# Designing a nanobody against CreA

The target is the protein CreA, or the portion of it given here. The binding site is a patch of loops and neighbouring strands, met by the three binding loops (CDR1, CDR2 and CDR3) of a 117-residue nanobody.

Target sequence: MTHKIAYAMLALILPLTACGGDKEVGEFKNDWLGNEIKIKQLQDPDIQGIVCHLSYFDRGVWDRLGKGNWFENPSNSSISCLQSGPIRIGRIDLDKSGEEVFDQNQSLVFKQLAVRRIYDADSDSLMYVSYSRKIVDGSAKMSLSTVPLFGRDVTWQNGKPASGN

Starting nanobody: QVQLVESGGGLVQSGDSLRLSCTASGRISFINFMGWYRQAPGKRRELVADITHRGSTFYADSVKGRFTISRDNTKDTVYLQMNSLKPEDTAVYYCTAALQIPAEDYWGKGTQVTVSS

The predicted pose of the binder on its target:
């Protein structure tokens, strides 16, 4: 008799669903040391209708143990954002410095990485920049994704900002 | 599939306060905007207030200073505190939730608010 009944005691560990959390949508092994490349789907907390995907490196326990790399240099990351439906924009920071839109409460990856949103009124575009929080080899690791708004189905809940002079 | 359940409507006198609440339940991944619309008889449905996941708010001019929207993301619940109510505030109030993925809006069945003079 197979032990399939004994496996019924191995309750499925359902993934914990955090309210407002990010979603892992892809992964694959980079090597045999447990290193992986992962892709997270990101939800802008103030803008509906935009989907972002962030690729990043997730070091495996065997690589950490074998190399002793507890003070590792930042890995690169890449972000891509696109319109996924009608865009609705709440109140957002319109300064040229923009604002961080994800933090480590949503995922531990944001302990070492940041994603910042900046609005460019002249091009009527939203820019998302992923970047490492530490500088190594003379620069931050970074990538940029731009979502055009002109000619799109966009609602500014608090009024569209004027273009710069 | 998401369901929205409103509560807190009723009949009150001019100058009174009411607090509406609305809880989202079902298969919820991420709710961006939550908010309240209202529709008086013979009028178009209008946005009263909404609030983003991070807490950024919008209010219609007709309710600024009198109504306050808030939300509790751990309970997927939005609240509308309505102070200094006027007969003009009489309407059916509908809760909304805007999901991020897919970008879809869900609506409650509505709750009646009636303000007598």
């Amino acid at each position: 008799m197979t032990h399939k009944i004994a496996y019924a005691m191995l309750a499925l560990i359902l993934p914990l669903t955090a309210c407002g959390g990010d979603k892992e949508v892809g992964e694959f092994k980079n090597d045999w040391l447990g290193n992986e490349i992962k892709i997270k789907q990101l939800q802008d907390p103030d803008i509906q209708g935009i989907v972002c995907h962030l690729s990043y490196f997730d070091r495996g326990v065997w690589d950490r143990l074998g190399k002793g790399n507890w003070f590792e240099n930042p890995s690169n990351s890449s972000i891509s954002c696109l319109q996924s439906g009608p865009i609705r924009i709440g109140r957002i920071d319109l300064d040229k410095s923009g604002e961080e839109v994800f933090d480590q409460n949503q995922s531990l990856v944001f302990k070492q990485l940041a994603v910042r949103r900046i609005y460019d009124a002249d091009s009527d575009s939203l820019m998302y920049v992923s970047y490492s929080r530490k500088i190594v080899d003379g620069s931050a690791k970074m990538s940029l994704s731009t979502v055009p708004l002109f000619g799109r189905d966009v609602t500014w809940q608090n009024g569209k900002p004027a273009s710069g002079n | 599939q998401v369901q929205l359940v409103e509560s807190g409507g009723g009949l009150v006198q001019s100058g009174d306060s009411l607090r509406l609440s609305c809880t989202a339940s079902g298969r919820i991944s991420f709710i961006n905007f939550m908010g309240w619309y209202r529709q008086a008889p013979g009028k178009r449905r209008e946005l009263v207030a909404d609030i983003t996941h991070r807490g950024s708010t919008f209010y219609a001019d007709s309710v600024k200073g009198r109504f306050t929207i808030s939300r509790d993301n751990t309970k997927d619940t939005v609240y509308l505190q309505m102070n200094s109510l006027k007969p003009e505030d009489t309407a059916v109030y509908y809760c909304t939730a805007a999901l991020q993925i897919p970008a879809e809006d869900y609506w409650g069945k509505g709750t009646q608010v009636t303000v007598s003079s």

All structures and binding changes below are computer predictions, not measurements. Residues are numbered sequentially along each chain, not by an antibody scheme. Each step mutates the nanobody and compares the result with the parent sequence, meaning the best design so far.

## CDR2 and the target's charged loops

Problem 1. Is the R54Y variant, in CDR2, predicted to bind better than, worse than or the same as the parent sequence?

Solution. Far worse. The binder's Arg54 forms salt bridges with target Asp46 and Glu99, hydrogen-bonds to the backbone of Pro45 and Glu100, and lies against Pro45 and Asp46. With tyrosine, no reliable complex emerges. A positive charge probably suits this acidic patch, even with target Arg117 nearby.

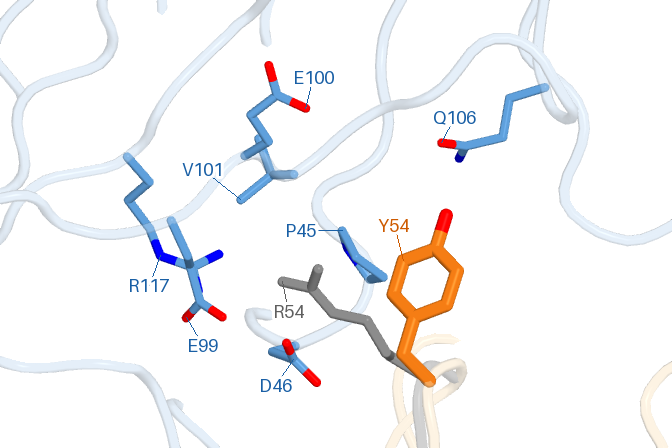
R54Y overlaid on the parent's pose near target Pro45, Asp46, Glu99 and Glu100, with the old side chain gray, the new one orange and target residues blue. Each close-up shows one of several predicted models, with close polar atoms joined by dashes; the text counts only contacts that most of the models share.

Problem 2. Would you expect T57W, in CDR2, to loosen the binder's hold?

Solution. No, the predicted hold is about the same. Thr57 only grazes target Arg91 and Asn158. Tryptophan rests against Arg91, but this contact at the rim seems to add little.

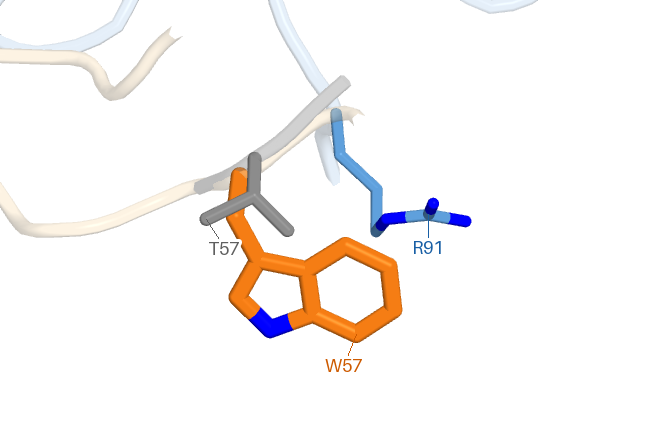
T57W beside target Arg91.

Problem 3. The claim is that S56D, in CDR2, makes a better binder. Do you agree?

Solution. Disagree; it is predicted to bind worse. Like serine, aspartate touches target Arg91 and hydrogen-bonds to its backbone, and it adds a salt bridge to that residue. However, the binder's Thr52 loses its hydrogen bond to target Asp46, and Arg54 loses its salt bridge to target Glu99. The new charge pair appears to cost more than it earns.

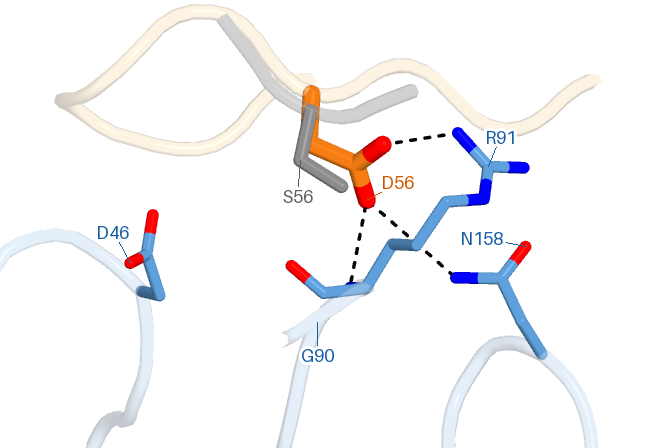
S56D with target Asp46, Gly90, Arg91 and Asn158.

Problem 4. How does T57M, in CDR2, look for binding?

Solution. Unremarkable, with predicted binding about unchanged. Methionine is longer and more flexible than threonine, yet it too only skims target Arg91 and Asn158.

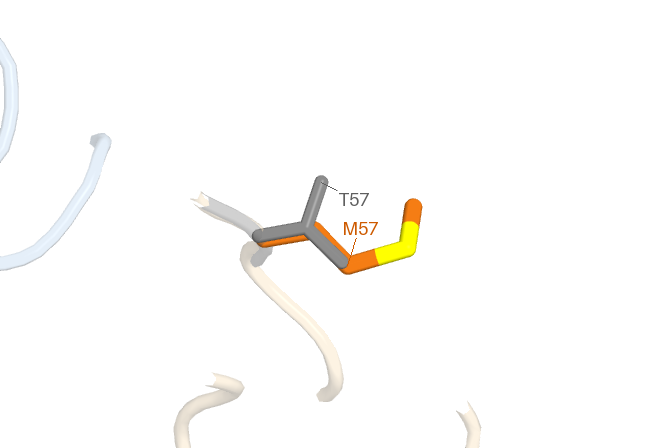
T57M, with no target residue near enough to draw.

## Around target Gln43, Gln48, Arg91 and Gln157

Problem 5. Imagine a binder that differs from the parent sequence only by F30R, in CDR1. How would its affinity compare?

Solution. Its predicted affinity is lower. Phe30 leans on target Gln43. Arginine keeps that contact, reaches Gly21 and hydrogen-bonds to the Gln43 backbone, but the binder's Asp105 loses its hydrogen bond to target Gln48. The charged side chain gains no salt bridge and may suit this spot less well than an uncharged one.

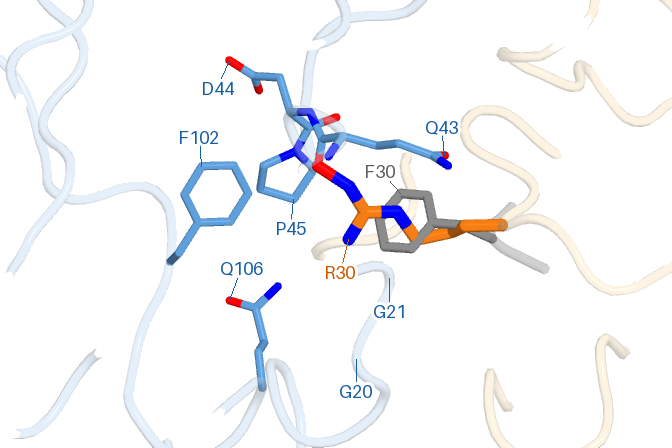
F30R near target Gly21, Gln43, Asp44 and Pro45.

Problem 6. Does T57N, in CDR2, reduce affinity?

Solution. No, it leaves the predicted affinity roughly as is. Where threonine makes only a glancing contact, Asn57 hydrogen-bonds to target Arg91. The bond comes from the binder's backbone rather than the new side chain, and brings no evident benefit.

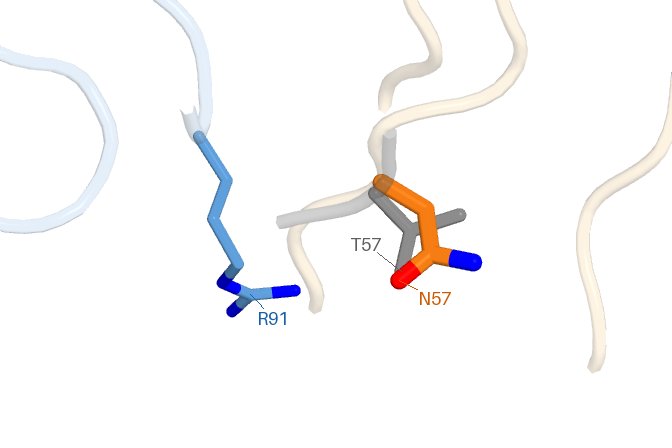
T57N beside target Arg91.

Problem 7. Is the A98W variant, in CDR3, expected to bind better, worse or the same?

Solution. Far worse. Ala98 sits against target Gln48. Tryptophan touches both Gln48 and Arg88, and the binder's Phe30 picks up target Pro45. But the binder's Asp105 loses its links to Gln48 and Arg88, and its Gln100 loses a hydrogen bond to the target's Ile47 backbone. The bulky ring probably crowds out this polar network.

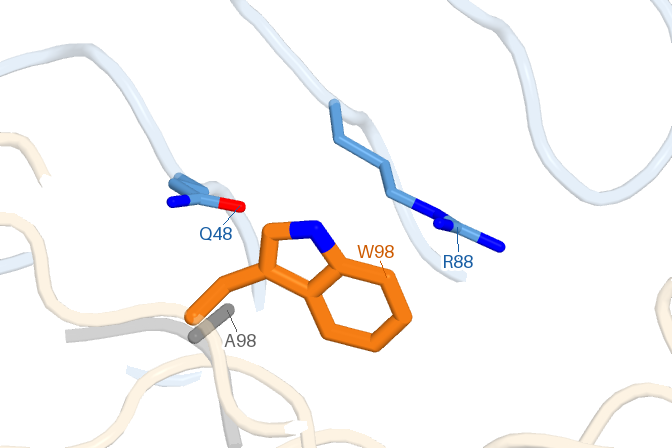
A98W with target Gln48 and Arg88.

Problem 8. Would you expect D50I, in CDR2, to weaken the binder's grip?

Solution. Yes, the predicted grip is far weaker. Asp50 touches and hydrogen-bonds to target Gln157, whereas the isoleucine variant has no dependable binding pose. A hydrocarbon side chain cannot accept that bond, and likely fits poorly in these polar surroundings.

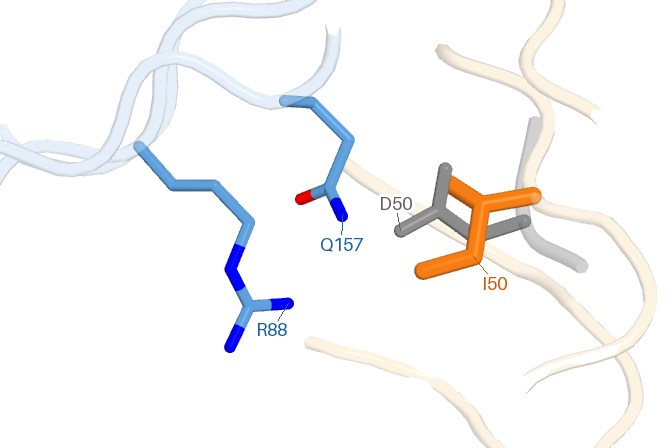
D50I with target Arg88 and Gln157.

Problem 9. Someone claims that T57I, in CDR2, improves on the parent sequence. Agree or disagree?

Solution. Disagree; predicted binding is about equal. Isoleucine keeps threonine's branched shape without the hydroxyl, and likewise scarcely reaches target Arg91 and Asn158. Aromatic, aliphatic and polar replacements all fare alike here, suggesting that the interface depends little on this side chain.

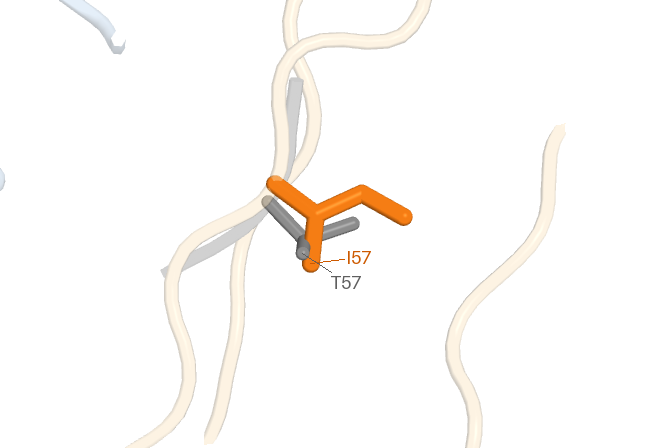
T57I, with no target residue within drawing range.

Problem 10. What is the binding outlook for F30Y, in CDR1?

Solution. Neutral, with little predicted change. Tyrosine preserves phenylalanine's ring and its contact with target Gln43, and also reaches Gly21. Arginine reaches Gly21 too, so that contact alone seems to offer no advantage.

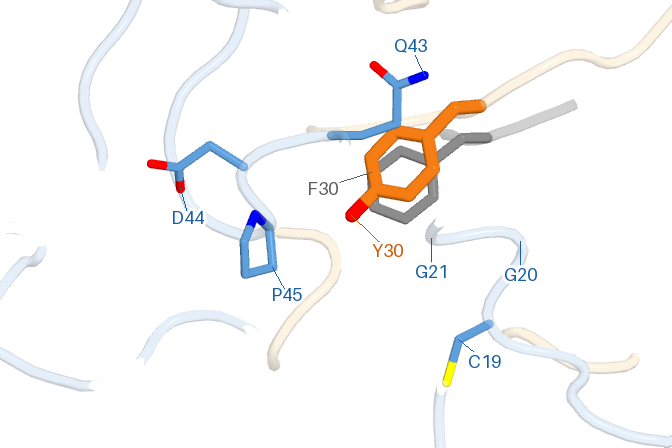
F30Y near target Gly21, Gln43 and Pro45.

Problem 11. Suppose the only mutation is A98R, in CDR3. How would affinity compare with that of the parent sequence?

Solution. It is predicted to be far lower. Alanine's methyl group fits against target Gln48, but with arginine the binder cannot be placed with confidence. Bulk is again a likely cause, and a positive charge near target Arg88 may add to the trouble.

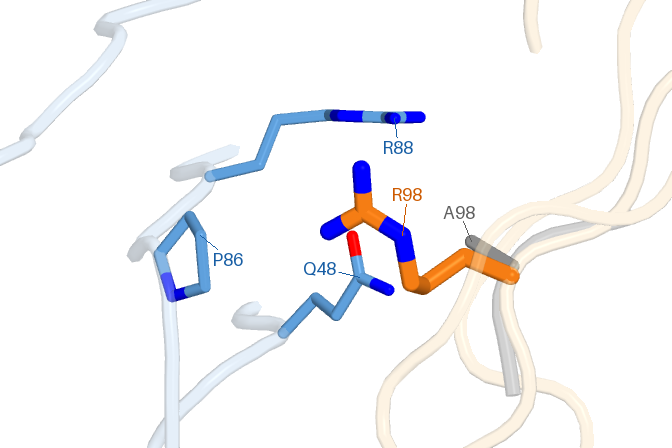
A98R overlaid on the parent's pose, with target Gln48, Pro86 and Arg88.

## Along the target's Gln43 to Gln48 segment

Problem 12. Does R54I, in CDR2, lower affinity?

Solution. Yes, the predicted drop is large. Isoleucine cannot reproduce arginine's salt bridges to target Asp46 and Glu99, and no convincing pose is found. As with tyrosine, the likely cause is the loss of a long, positively charged side chain.

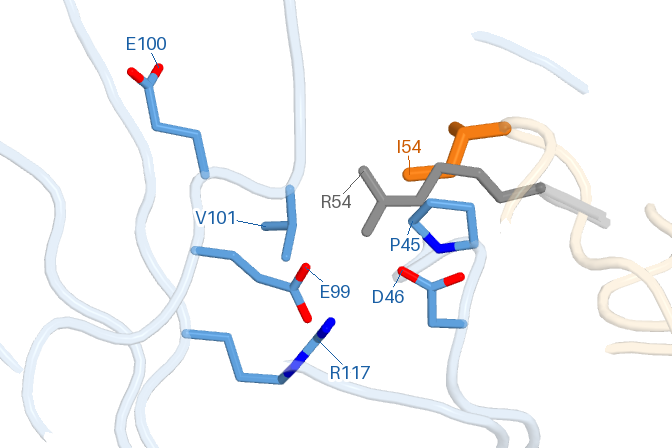
R54I near target Pro45, Asp46, Glu99 and Arg117.

Problem 13. Is the A98N variant, in CDR3, predicted to be better, worse or the same for binding?

Solution. Far worse. Asparagine is neutral and only moderately larger than alanine, yet replacing the methyl group next to target Gln48 leaves the pose uncertain. All the replacements tried here are bigger than alanine, so lack of room is the simplest inference.

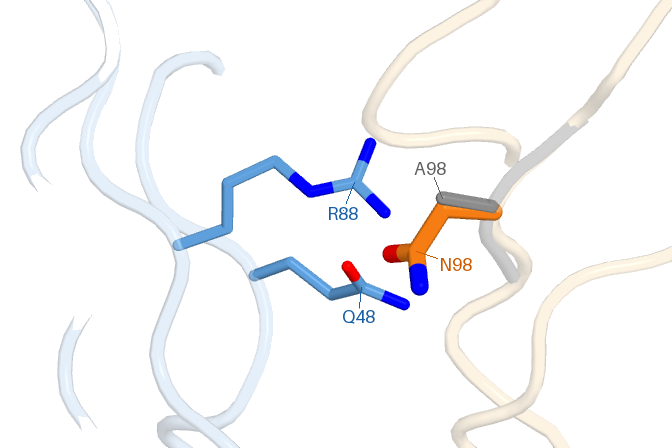
A98N overlaid on the parent's pose, with target Gln48 and Arg88.

Problem 14. Would you expect N32V, in CDR1, to loosen the hold on the target?

Solution. No, it tightens the predicted hold. Asn32 hydrogen-bonds to the backbone of target Asp44 and Ile47 and touches Gln48. Valine gives up those bonds and nestles against Asp46, Ile47 and Gln48, while the binder's Gln100 now bonds to the Asp44 backbone.

Elsewhere, the binder's Phe30 gains contact with target Pro45, and Arg54 with target Val101. Its Phe33 leaves target Gln157, and Arg54 loses its backbone bond to Pro45. A compact nonpolar side chain seems to fit this loop well, with a neighbour taking over some of the hydrogen bonding. N32V is carried forward into the parent sequence.

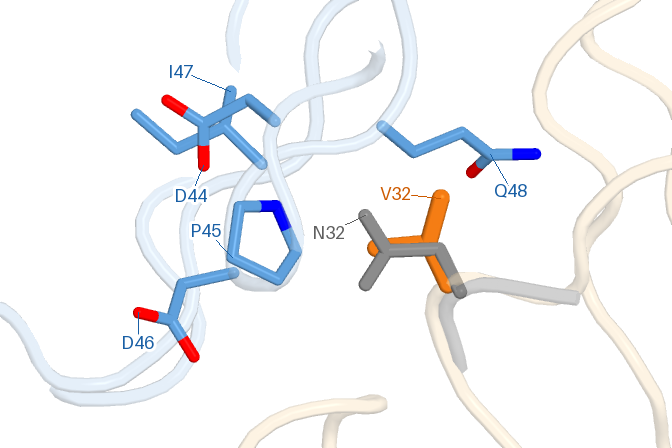
N32V against target residues Asp44 to Gln48.

Problem 15. The claim is that H53Y, in CDR2, binds better than the new parent sequence. Do you agree?

Solution. Disagree; the two are predicted to be about equal. Histidine and tyrosine both lie against target Pro45 and make the same backbone-to-backbone hydrogen bond with it. Either ring apparently serves, and His53 stays.

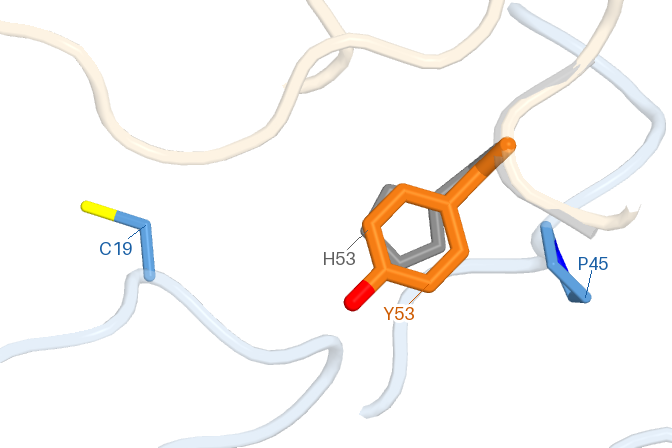
H53Y with target Cys19 and Pro45.

Problem 16. How does V32H, in CDR1, look for binding?

Solution. Poor; predicted binding deteriorates sharply. Histidine loses valine's contact with target Asp46, but hydrogen-bonds to Gln43 and to the Asp44 and Ile47 backbone. The binder's Arg54 also regains its backbone bond to target Pro45.

Meanwhile, the binder's Gln100 loses its bonds to target Asp44 and Ile47 and its contact with Gln48, bonding to Ser84 instead. The ring, larger than asparagine or valine, probably displaces Gln100 from the loop.

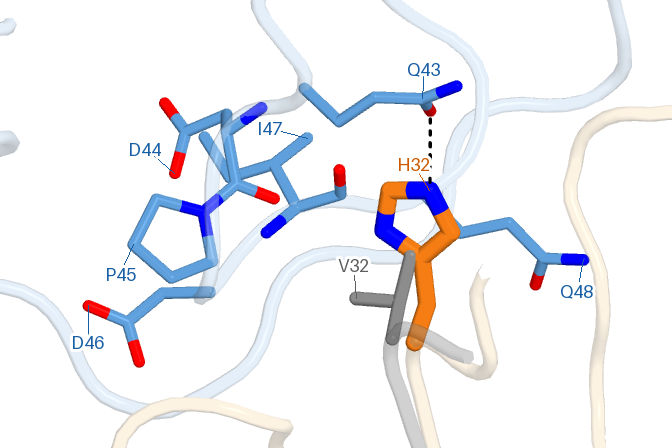
V32H against target residues Gln43 to Gln48.

Problem 17. Picture the parent sequence with just T52D added, in CDR2. How would its affinity compare?

Solution. The predicted affinity is much lower. Thr52 touches and hydrogen-bonds to target Asp46, whereas aspartate forms a salt bridge with Arg91 instead. The binder's Asp50 gains links to target Arg91 and Asn158, and Phe33 regains Gln157.

On the other side, the binder's Phe30 loses target Gly21 and Gln43, and Val32 loses Ile47. Repulsion from Asp46 and attraction to Arg91 may shift the binder at CDR1's expense.

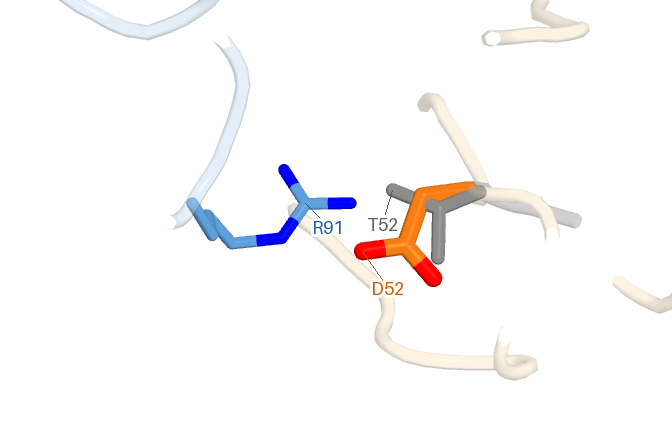
T52D beside target Arg91, with the parent binder overlaid on the variant's pose.

Problem 18. Does F30I, in CDR1, reduce affinity?

Solution. No, it raises the predicted affinity. In this parent sequence, Phe30 touches target Gly21, Gln43 and Pro45. Isoleucine lets go of Gly21, keeps the others and hydrogen-bonds to Gln43 through its own backbone. The binder's Ile101 gains contact with target Gln43, and Phe33 returns to Gln157. The smaller nonpolar side chain may let CDR1 settle more closely, and F30I is kept.

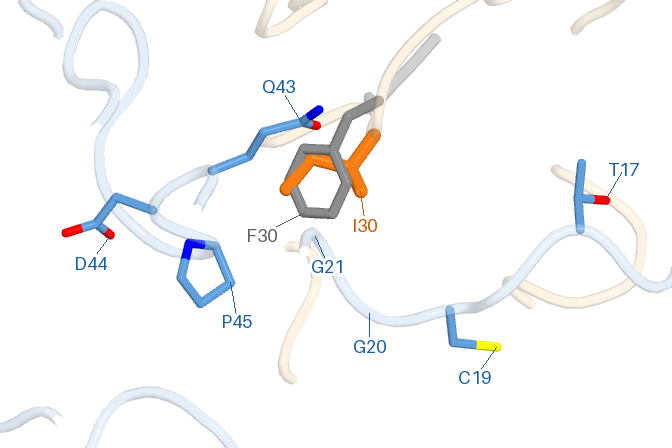
F30I near target Gly21, Gln43, Asp44 and Pro45.

## The interface as a whole

The best design is F30I/N32V. It has a confidently modelled interface and is predicted to bind better than the starting nanobody.

Final sequence: QVQLVESGGGLVQSGDSLRLSCTASGRISIIVFMGWYRQAPGKRRELVADITHRGSTFYADSVKGRFTISRDNTKDTVYLQMNSLKPEDTAVYYCTAALQIPAEDYWGKGTQVTVSS

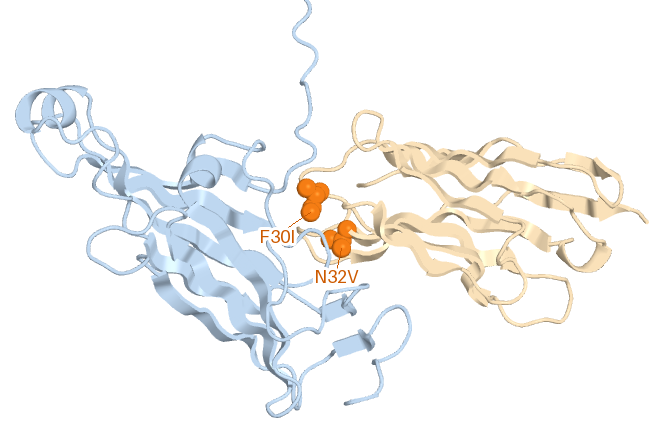
The final complex, with the target pale blue, the binder pale orange and the mutated side chains as orange spheres.

Along the target's Gln43 to Gln48 segment, the predictions favor compact nonpolar side chains in CDR1: isoleucine at binder position 30 and valine at 32. In CDR3 they favor a small alanine at 98. These choices appear to leave room for the binder's Gln100 to bond to the loop's backbone, and for Asp105 to engage target Gln48 and Arg88. The binder's Phe33 and Ile101 add packing, though neither is tested by mutation.

In CDR2, the predictions favor arginine at 54, facing target Asp46 and Glu99, and aspartate at 50, which in the final model engages target Arg91, Gln157 and Asn158. Neutral Thr52 and Ser56 are preferred to aspartate. Position 53 accepts histidine or tyrosine, and 57 tolerates every replacement tried.

The changes to avoid, on these predictions, are extra bulk at 98, histidine at 32, arginine at 30, added negative charge at 52 or 56, and hydrophobic replacements at 50 or 54. Above all, they disfavor a new hydrogen bond or salt bridge that comes at the expense of the contacts around target Asp46 and Gln48.